Refining a Nanobody Against a BON Domain-Containing Protein

An aspartate on a helix was the most distinctive feature of this site: a negative charge with greasy side chains close by. The target was a BON domain-containing protein from a Planctomycetales bacterium, and the binder was a nanobody, which makes contact mainly through three loops, CDR1, CDR2 and CDR3. Structures and outcomes alike were computed, not measured, so every verdict below is a prediction. Numbering simply ran along each chain, without an antibody scheme.

Target sequence: MPALLNPNAPLLLNEVVNDLLQTSQDLQVRQVHCQTSGSELVLRGCVASFDTKQLAQHIATAACGMRQISNEIVVLPG

Starting nanobody: QVQLQESGGGLVQPGGSLRLSCAASGFTVSDKAMGWFRQAPGKEREFVAASISGLGYTNYADSVKGRFTISTDNAKNTVYLQMNSLNSGDTAVYYCAAPKESIRSLRSVGSYDYWGQGTQVTVSS

Here is the predicted structure of the unmutated complex.
Amino acid sequence: MPALLNPNAPLLLNEVVNDLLQTSQDLQVRQVHCQTSGSELVLRGCVASFDTKQLAQHIATAACGMRQISNEIVVLPG
Amino acid sequence: QVQLQESGGGLVQPGGSLRLSCAASGFTVSDKAMGWFRQAPGKEREFVAASISGLGYTNYADSVKGRFTISTDNAKNTVYLQMNSLNSGDTAVYYCAAPKESIRSLRSVGSYDYWGQGTQVTVSS
């Protein structure tokens, strides 16, 4: 994603990441959400496996380019 | 005051094309998510397309992918929906929408606060 000089860029990028998560084929990824925290984006939610946590992070990273992402998704195996 | 005005609807033959316009005032279209929705008689309003033009991002309902294209003219503060290969299932009133603030779901009607009056698209059999 190209960098924006718009002061709303973190919020717009957050909306892109959420749309990508919500349209994923993985049902648990669809329950993950992205939030802004200062200058970074934070992934939150609960998934059953580390692979699913990593998939969600991969989706967010692909959309964010150089913007920092904190992955706070909790893994609760079931 | 935020206003959205759709135009460009009409009667078209199957396989034909139309281009809808959504002229916006009271905000800059590249600063917000913008959505297109449609409502056929007796049905609920359904998602068609959305963009975050400030980031060059678009997404589409599966039923219109490859046939419809959302775009923006920043100088005119206008969002377009180019509709190609139209069929009878595309007959509906089409609405342009924008949120007041940021949104979490581009595809949800409830995420949008401002709506135009709608423009009728009719695909004749």
């Amino acid at each position: 994603m190209p960098a924006l000089l718009n002061p709303n860029a973190p919020l717009l990028l957050n909306e892109v990441v959420n749309d990508l998560l919500q349209t994923s084929q993985d049902l648990q990824v669809r329950q993950v959400h992205c939030q802004t925290s200062g200058s970074e984006l934070v992934l939150r939610g609960c998934v059953a496996s580390f692979d699913t946590k990593q998939l969600a992070q991969h989706i967010a990273t692909a959309a964010c380019g150089m913007r920092q992402i904190s992955n706070e998704i909790v893994v609760l195996p079931g | 005051q935020v206003q959205l005005q759709e135009s460009g609807g009409g009667l078209v033959q199957p396989g034909g094309s139309l281009r809808l316009s959504c002229a916006a005032s009271g905000f800059t279209v590249s600063d917000k998510a913008m959505g297109w929705f449609r409502q056929a008689p007796g049905k609920e309003r359904e998602f068609v397309a959305a963009s975050i033009s400030g980031l060059g991002y678009t997404n589409y309902a599966d039923s219109v992918k490859g046939r419809f294209t959302i775009s923006t003219d920043n100088a005119k503060n206008t969002v377009y929906l180019q509709m190609n290969s139209l069929n009878s299932g595309d007959t509906a009133v089409y609405y342009c929408a924008a949120p007041k603030e940021s949104i979490r779901s581009l595809r949800s009607v409830g995420s949008y606060d401002y709506w135009g009056q709608g423009t009728q698209v009719t695909v004749s059999s």

The aspartate was Asp19 of the target. In the starting model, the binder's Tyr57 and Asn59, both in CDR2, hydrogen-bonded to it, and Leu106 of CDR3 lay against it. Nearby, Ile52 and Leu55 of CDR2 covered target residues Leu12, Leu13, Glu15 and Val16, while Ile103 of CDR3 met Glu15. Each variant below was compared with the incumbent, the best design up to that point.

The first variant carried two CDR3 replacements, Ser102 to Tyr and Ile103 to Asn. Together they were expected to hurt badly. Both original residues had rested against the target's Glu15, and Ile103 had also given it a backbone hydrogen bond. The model could no longer place the binder with confidence. Perhaps the bulk of tyrosine or the polarity of asparagine was at fault, but the pair could not be separated. The starting design remained the incumbent.

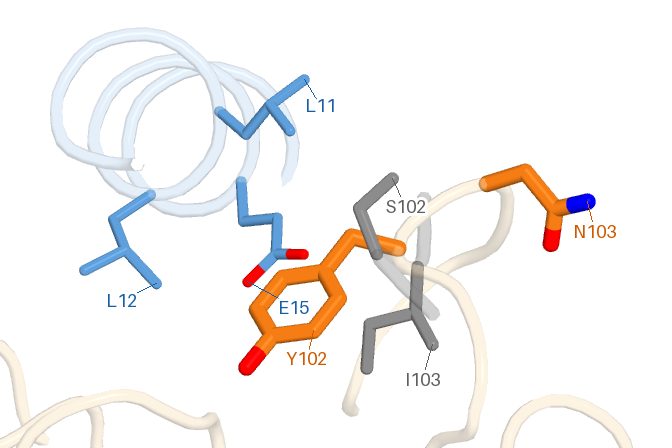
Ser102 to Tyr and Ile103 to Asn, laid onto the earlier design's pose, near target residues Leu11, Leu12 and Glu15 (old side chains gray, new ones orange, target blue). The close-ups each come from a single predicted structure, whose polar contacts are dashed; the text counts only contacts that most of the models share.

The second variant held one replacement, Ile103 to Val in CDR3. It was expected to help, and became the incumbent. Val103 kept both the backbone hydrogen bond and the side-chain contact with the target's Glu15, although neighboring Arg104 lost a backbone hydrogen bond to Gln22. Valine is slightly smaller than isoleucine and just as greasy, so an easier fit is possible, but the contacts did not show where the gain came from.

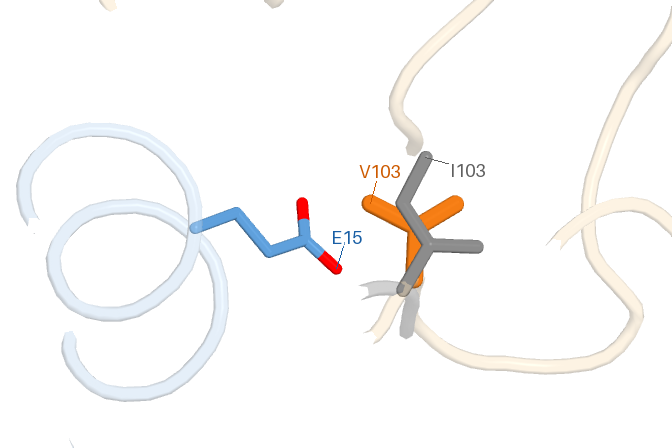
Ile103 to Val beside target residue Glu15.

Next came Ile52 to Tyr in CDR2 with Glu101 to Phe in CDR3. The outcome was expected to be much worse. Ile52 had nestled against the target's Leu12, Glu15 and Val16, whereas Glu101 had only grazed Glu15. No trustworthy placement emerged for the variant. Tyrosine is much bulkier than isoleucine and may not have suited that spot, though Phe101 could equally have contributed. The incumbent stood.

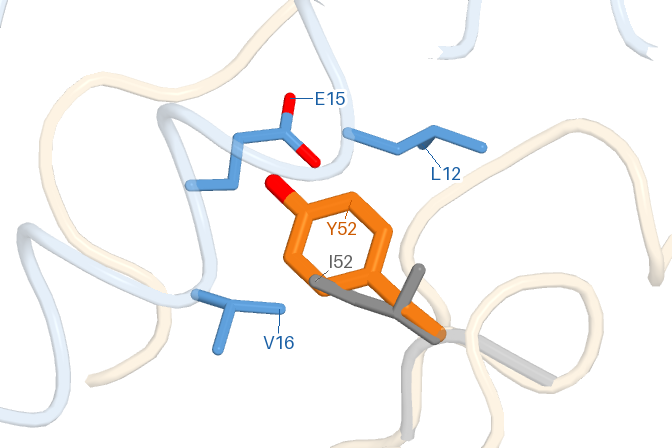
Ile52 to Tyr, laid onto the earlier design's pose, near target residues Leu12, Glu15 and Val16.

Another variant paired Ala33 to Gly in CDR1 with Asn59 to Ser in CDR2. This pair was expected to help, and was carried forward. Ala33 had lightly touched the target's Leu12 and Glu15; Gly33 instead formed a backbone hydrogen bond to Glu15. Ser59 preserved the hydrogen bond that Asn59 had made to Asp19. Glycine's lack of a side chain may have let the backbone come closer, but the credit belonged to the pair.

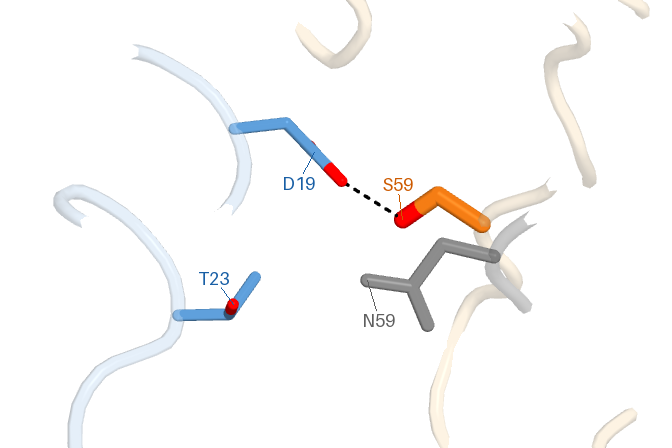
Asn59 to Ser near target residues Asp19 and Thr23.

The following variant changed Ser111 to Asn, late in CDR3. It was expected to make almost no difference, and the incumbent was kept. Neither side chain had a lasting contact with the target. Elsewhere, Gly33 lost its backbone hydrogen bond to Glu15 and Arg107 its contact with Gln22, apparently at little cost. One polar side chain had replaced another, away from the interface, which fits the flat result.

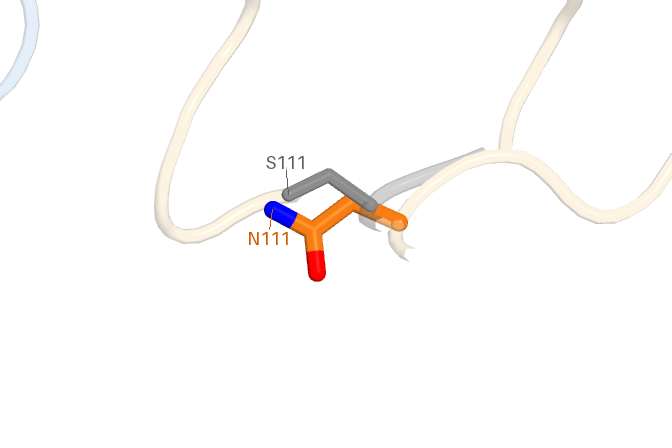
Ser111 to Asn, with no target residue close enough to be drawn.

Ser30 to Asn in CDR1 and Arg107 to Leu in CDR3 were then combined. The variant was expected to hurt severely, so neither replacement was kept. In the incumbent, Arg107 formed a salt bridge with the target's Asp19 and lay along Gln22 and Thr23, while Ser30 merely brushed Leu12. The modelled complex lost its reliable placement. Leucine has no charge to offer Asp19, a likely reason, although Asn30 was not ruled out.

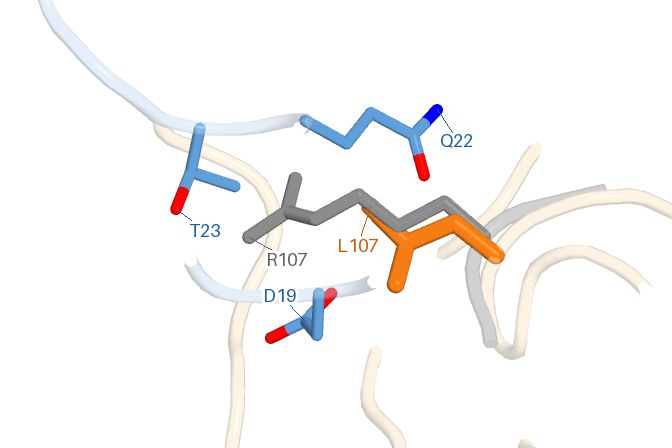
Arg107 to Leu, laid onto the earlier design's pose, near target residues Asp19, Gln22 and Thr23.

Tyr57 to Leu in CDR2 and Arg107 to Ile in CDR3 formed the next variant. A large loss was expected, and the incumbent stayed. Tyr57 had hydrogen-bonded to the target's Asp19 and covered Val16 and Leu20; Arg107 had supplied the salt bridge to that same aspartate. With both replaced, the pose became unreliable. The new side chains were greasy and could provide neither polar interaction, but the two losses were entangled.

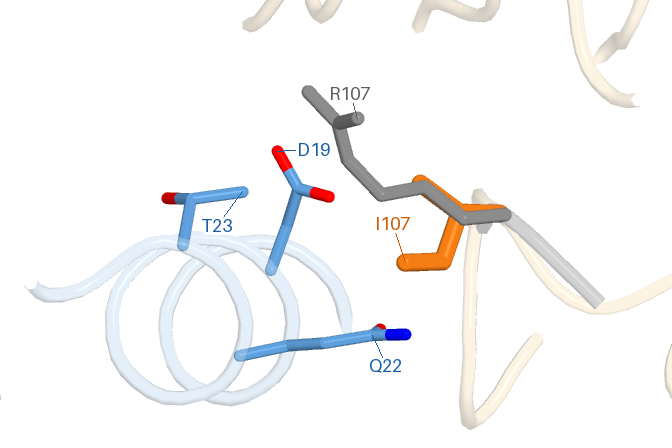
Arg107 to Ile, laid onto the earlier design's pose, near target residues Asp19, Gln22 and Thr23.

Ser59 to Gly in CDR2 was examined alone. It was expected to leave binding about where it was, and was not carried forward. Ser59 had hydrogen-bonded to the target's Asp19, whereas Gly59, with no side chain, made no steady contact. That hydrogen bond therefore seemed to add little, perhaps because Tyr57 and Arg107 already engaged the aspartate.

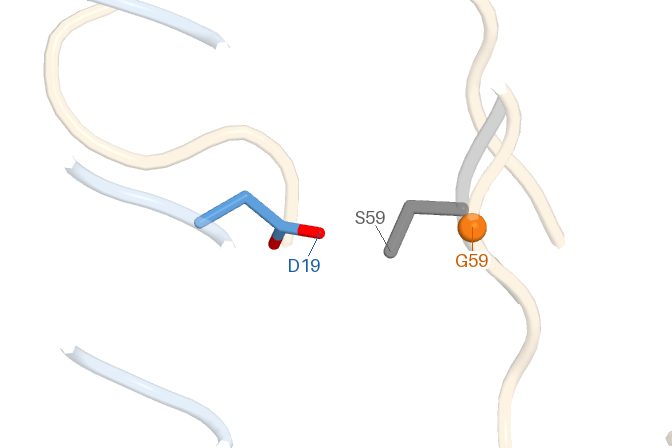
Ser59 to Gly beside target residue Asp19.

Leu55 to Phe in CDR2 accompanied Val103 to Arg in CDR3. Overall, little change was expected, and the incumbent was retained. Phe55 still covered the target's Leu12 and Leu13 and added Ala9 and Val16, in keeping with its larger greasy ring. Arg103 kept the backbone hydrogen bond to Glu15 but not the side-chain contact. Ser102 and Leu106 gained contacts with Glu15, and Gly33 lost its own. Gains and losses may have offset one another.

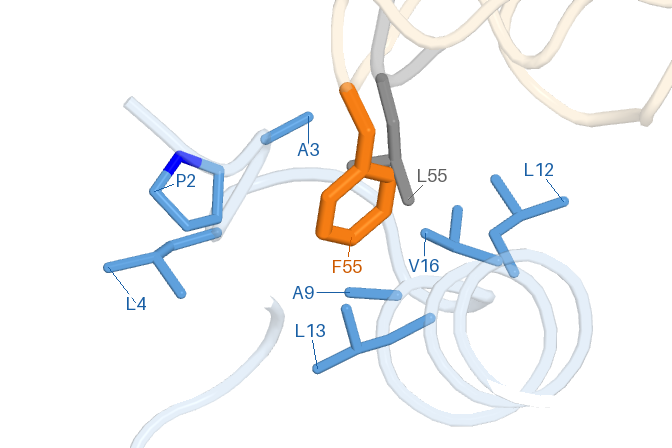
Leu55 to Phe among target residues Pro2, Ala3, Leu4, Ala9, Leu12, Leu13 and Val16.

Gly33 to Ile in CDR1 and Val103 to Pro in CDR3 came next. They were expected to hurt badly, and were dropped. Both positions had given backbone hydrogen bonds to the target's Glu15; afterward, both only leaned against it. The pose shifted, and Ile52 lost contact with Glu15 and Val16, as did Arg107 with Gln22. Proline's ring limits backbone hydrogen bonding, a probable factor, but bulky Ile33 may have mattered too.

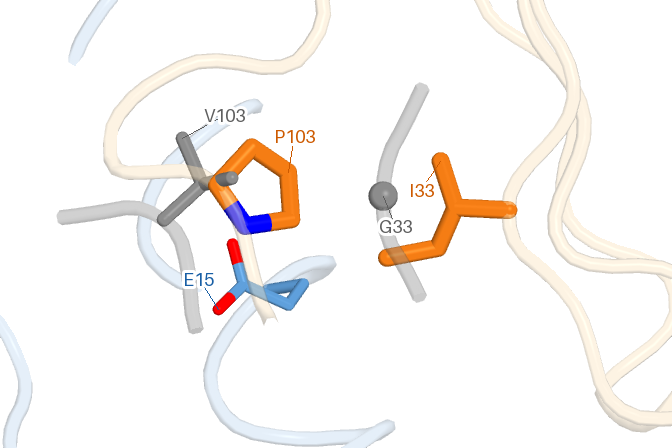
Gly33 to Ile and Val103 to Pro beside target residue Glu15.

In the next variant, Arg107 to Ala was the only replacement. It was expected to hurt greatly, leaving the incumbent in place. Arg107 had held its salt bridge with the target's Asp19 and lain against Gln22 and Thr23. Without it, the model found no dependable placement. Alanine is small and uncharged, so loss of the positive charge, of reach, or of both could explain the drop.

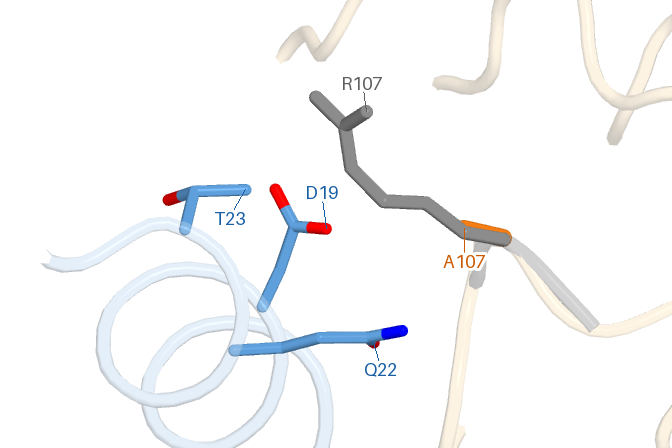
Arg107 to Ala, laid onto the earlier design's pose, near target residues Asp19, Gln22 and Thr23.

Tyr57 to Phe in CDR2 was a finer probe, removing a hydroxyl and keeping the ring. Even so, it was expected to hurt badly, and Tyr57 stayed. The tyrosine had hydrogen-bonded to the target's Asp19 while covering Val16 and Leu20. Confidence in the complex collapsed. As phenylalanine cannot make that side-chain hydrogen bond, the hydroxyl appeared to matter a great deal.

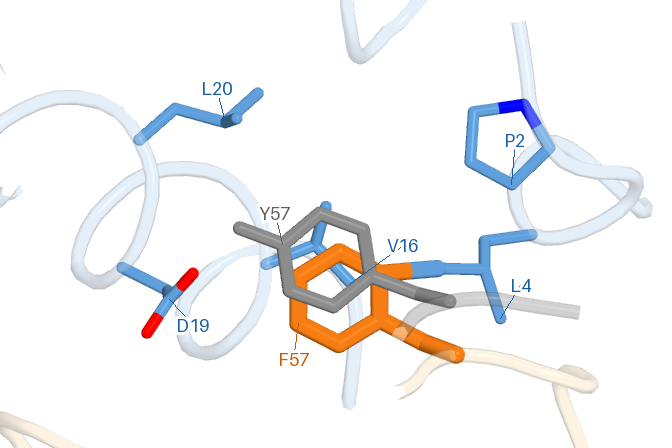
Tyr57 to Phe near target residues Pro2, Leu4, Val16, Asp19 and Leu20.

Ser30 to Phe in CDR1 joined Tyr57 to Leu in CDR2. The combination was expected to be far worse, and the incumbent held. Ser30 had only skimmed the target's Leu12, while Tyr57 had bonded to Asp19 and rested on its neighbors. The variant could not be positioned with confidence. Leucine lacks both the hydroxyl and the aromatic ring, a plausible cause, though Phe30 was present as well.

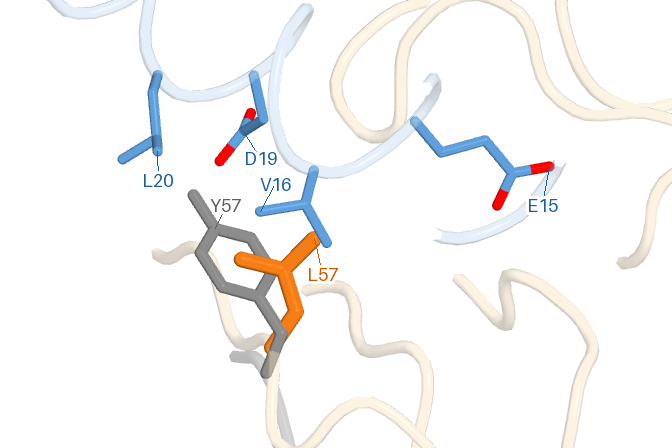
Tyr57 to Leu, laid onto the earlier design's pose, near target residues Glu15, Val16, Asp19 and Leu20.

Leu55 to Ile was a single replacement in CDR2. It was expected to hurt, though not drastically, and was set aside. Leu55 had covered the target's Leu12 and Leu13; Ile55 kept Leu12 but exchanged Leu13 for Val16, and Arg107 lost contact with Gln22. The two side chains are equally greasy and differ in where they branch, so shape was the likelier issue.

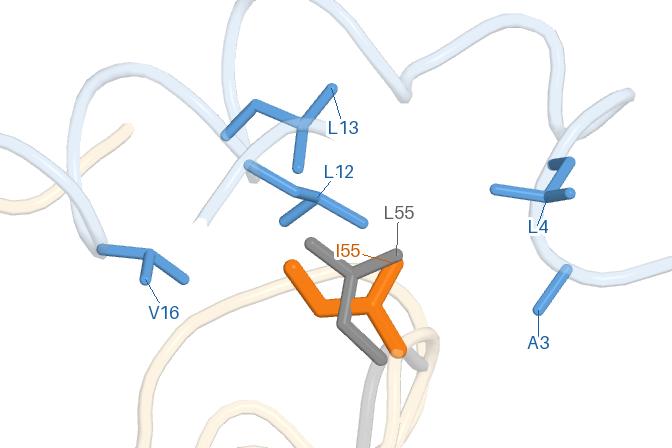
Leu55 to Ile near target residues Ala3, Leu4, Leu12, Leu13 and Val16.

Ser30 to Leu in CDR1 and Leu55 to Tyr in CDR2 were introduced together. They were expected to hurt to a moderate degree, and the incumbent was unchanged. Tyr55 kept the target's Leu12 and Leu13 and added Val16, while Leu30 lightly touched Ala9 and Leu12. Meanwhile, Gly33 lost its backbone hydrogen bond to Glu15 and Arg107 its contact with Gln22. Tyrosine's polar hydroxyl may have sat poorly among greasy neighbors, but the pair left this unresolved.

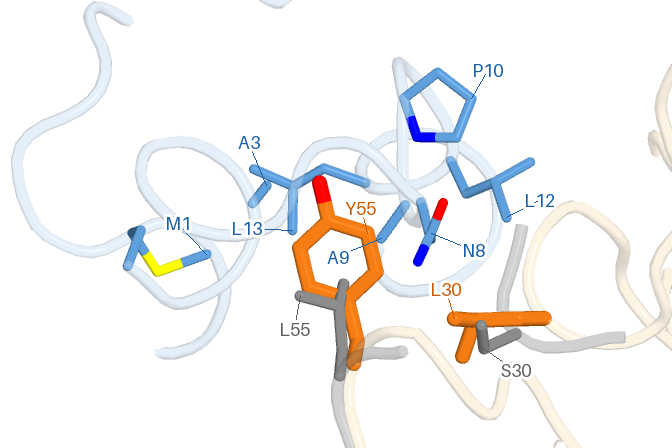
Leu55 to Tyr and Ser30 to Leu near target residues Met1, Ala3, Asn8, Ala9, Pro10, Leu12 and Leu13.

Val103 to Thr and Arg107 to Leu, both in CDR3, made up another variant. A severe loss was expected, so neither was adopted. Val103 had engaged the target's Glu15 through backbone and side chain, and Arg107 had paired with Asp19. No credible pose survived. The missing positive charge was again a reasonable suspect, with the contribution of Thr103 unknown.

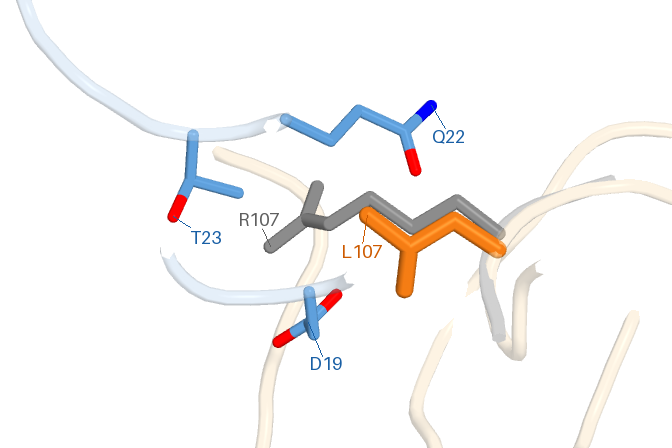
Arg107 to Leu, laid onto the earlier design's pose, near target residues Asp19, Gln22 and Thr23.

Gly54 to Ser in CDR2 was coupled with Leu106 to Ile in CDR3. The pair was expected to help, and became the new incumbent. Gly54 had made no steady contact; Ser54 lightly touched the target's Pro2, Asn6 and Leu12. Ile106 kept Leu106's contact with Asp19 and added Glu15. The backbone bond from Gly33 to Glu15 and Arg107's contact with Gln22 disappeared. Ile106's broader contact may have helped, but the replacements were not tested apart.

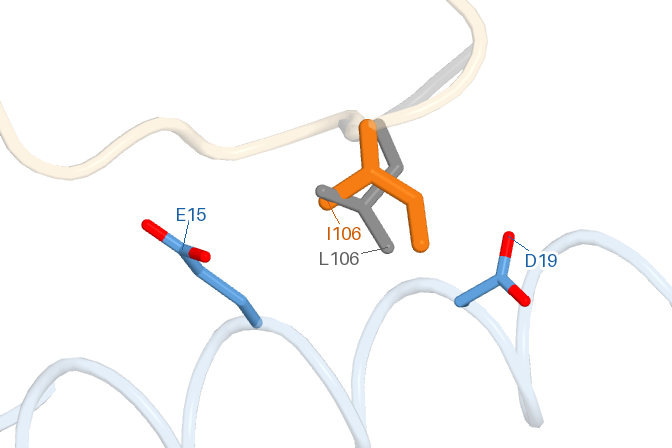
Leu106 to Ile near target residues Glu15 and Asp19.

Arg107 to Phe in CDR3 was tried on this updated background. It was expected to hurt badly, and arginine was retained. Arg107 still formed the salt bridge with the target's Asp19 and touched Thr23. The variant gave no reliable placement. Phenylalanine is large but uncharged, which suggested that bulk alone could not stand in for the positive charge.

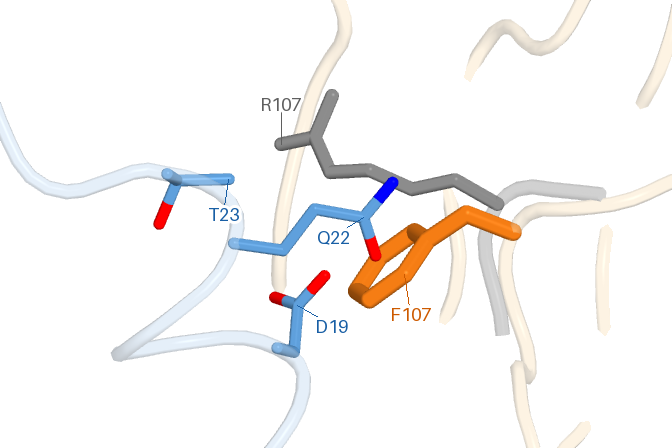
Arg107 to Phe, laid onto the earlier design's pose, near target residues Asp19, Gln22 and Thr23.

Tyr57 to Glu in CDR2 followed. It was expected to be strongly harmful, and the incumbent was unaltered. Tyr57 had joined a hydrogen bond to the target's Asp19 with contacts to Val16 and Leu20. Once more, the predicted placement was lost. Glutamate would normally bring a negative charge toward an aspartate and has no aromatic ring, so repulsion was a likely contributor.

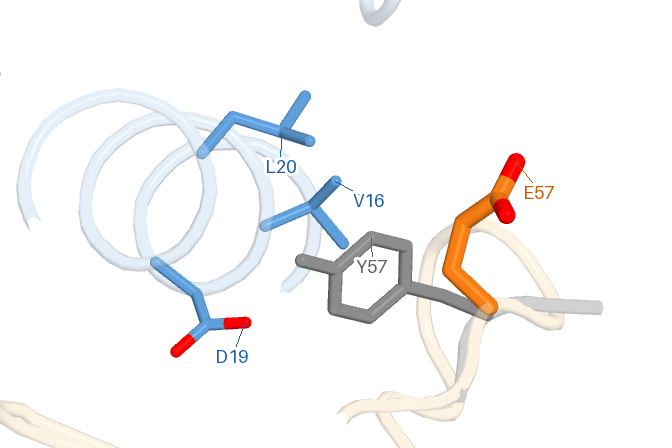
Tyr57 to Glu, laid onto the earlier design's pose, near target residues Val16, Asp19 and Leu20.

The best design overall was therefore the one carrying Gly33, Ser54, Ser59, Val103 and Ile106. It was expected to be far better than the starting nanobody, though confidence in its modelled interface was only moderate.

Final nanobody: QVQLQESGGGLVQPGGSLRLSCAASGFTVSDKGMGWFRQAPGKEREFVAASISSLGYTSYADSVKGRFTISTDNAKNTVYLQMNSLNSGDTAVYYCAAPKESVRSIRSVGSYDYWGQGTQVTVSS

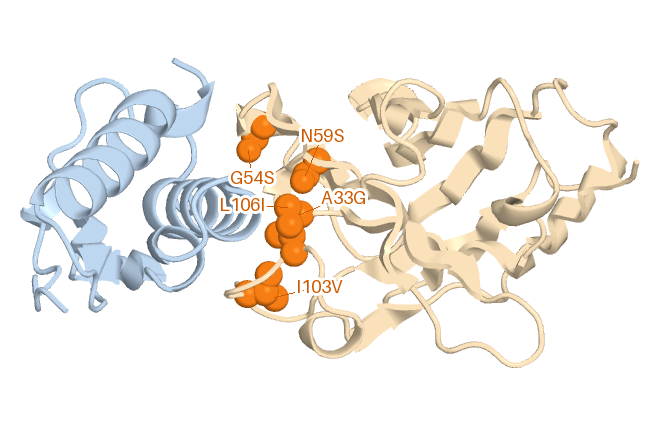
The whole final complex, with the target pale blue, the binder pale orange, and the side chains that differ from the start shown as orange spheres.

What this target wanted, according to the predictions, was a firm hold on Asp19 and a close greasy fit beside it. Position 57 favored tyrosine, whose ring and hydroxyl both seemed useful: Phe and Glu each failed alone, and Leu failed in company. Position 107 favored arginine. Ala and Phe failed alone, Leu and Ile failed in combinations, and no other positively charged residue was tried.

Around them, position 55 favored leucine over isoleucine; Phe was tolerated alongside Arg103, while Tyr did worse alongside Leu30. Position 103 favored a compact, greasy valine able to keep its backbone bond to Glu15. Arg was tolerated in one pair, while Asn, Pro and Thr appeared only in failed pairs. Isoleucine at 52 was best left alone, though its one replacement was not isolated. Gly33, Ser54 and Ile106 arrived in helpful pairs, so their separate worth stayed uncertain, and position 59 seemed forgiving. The predictions advised against removing the charge at 107, altering Tyr57, or putting proline at 103 together with bulk at 33.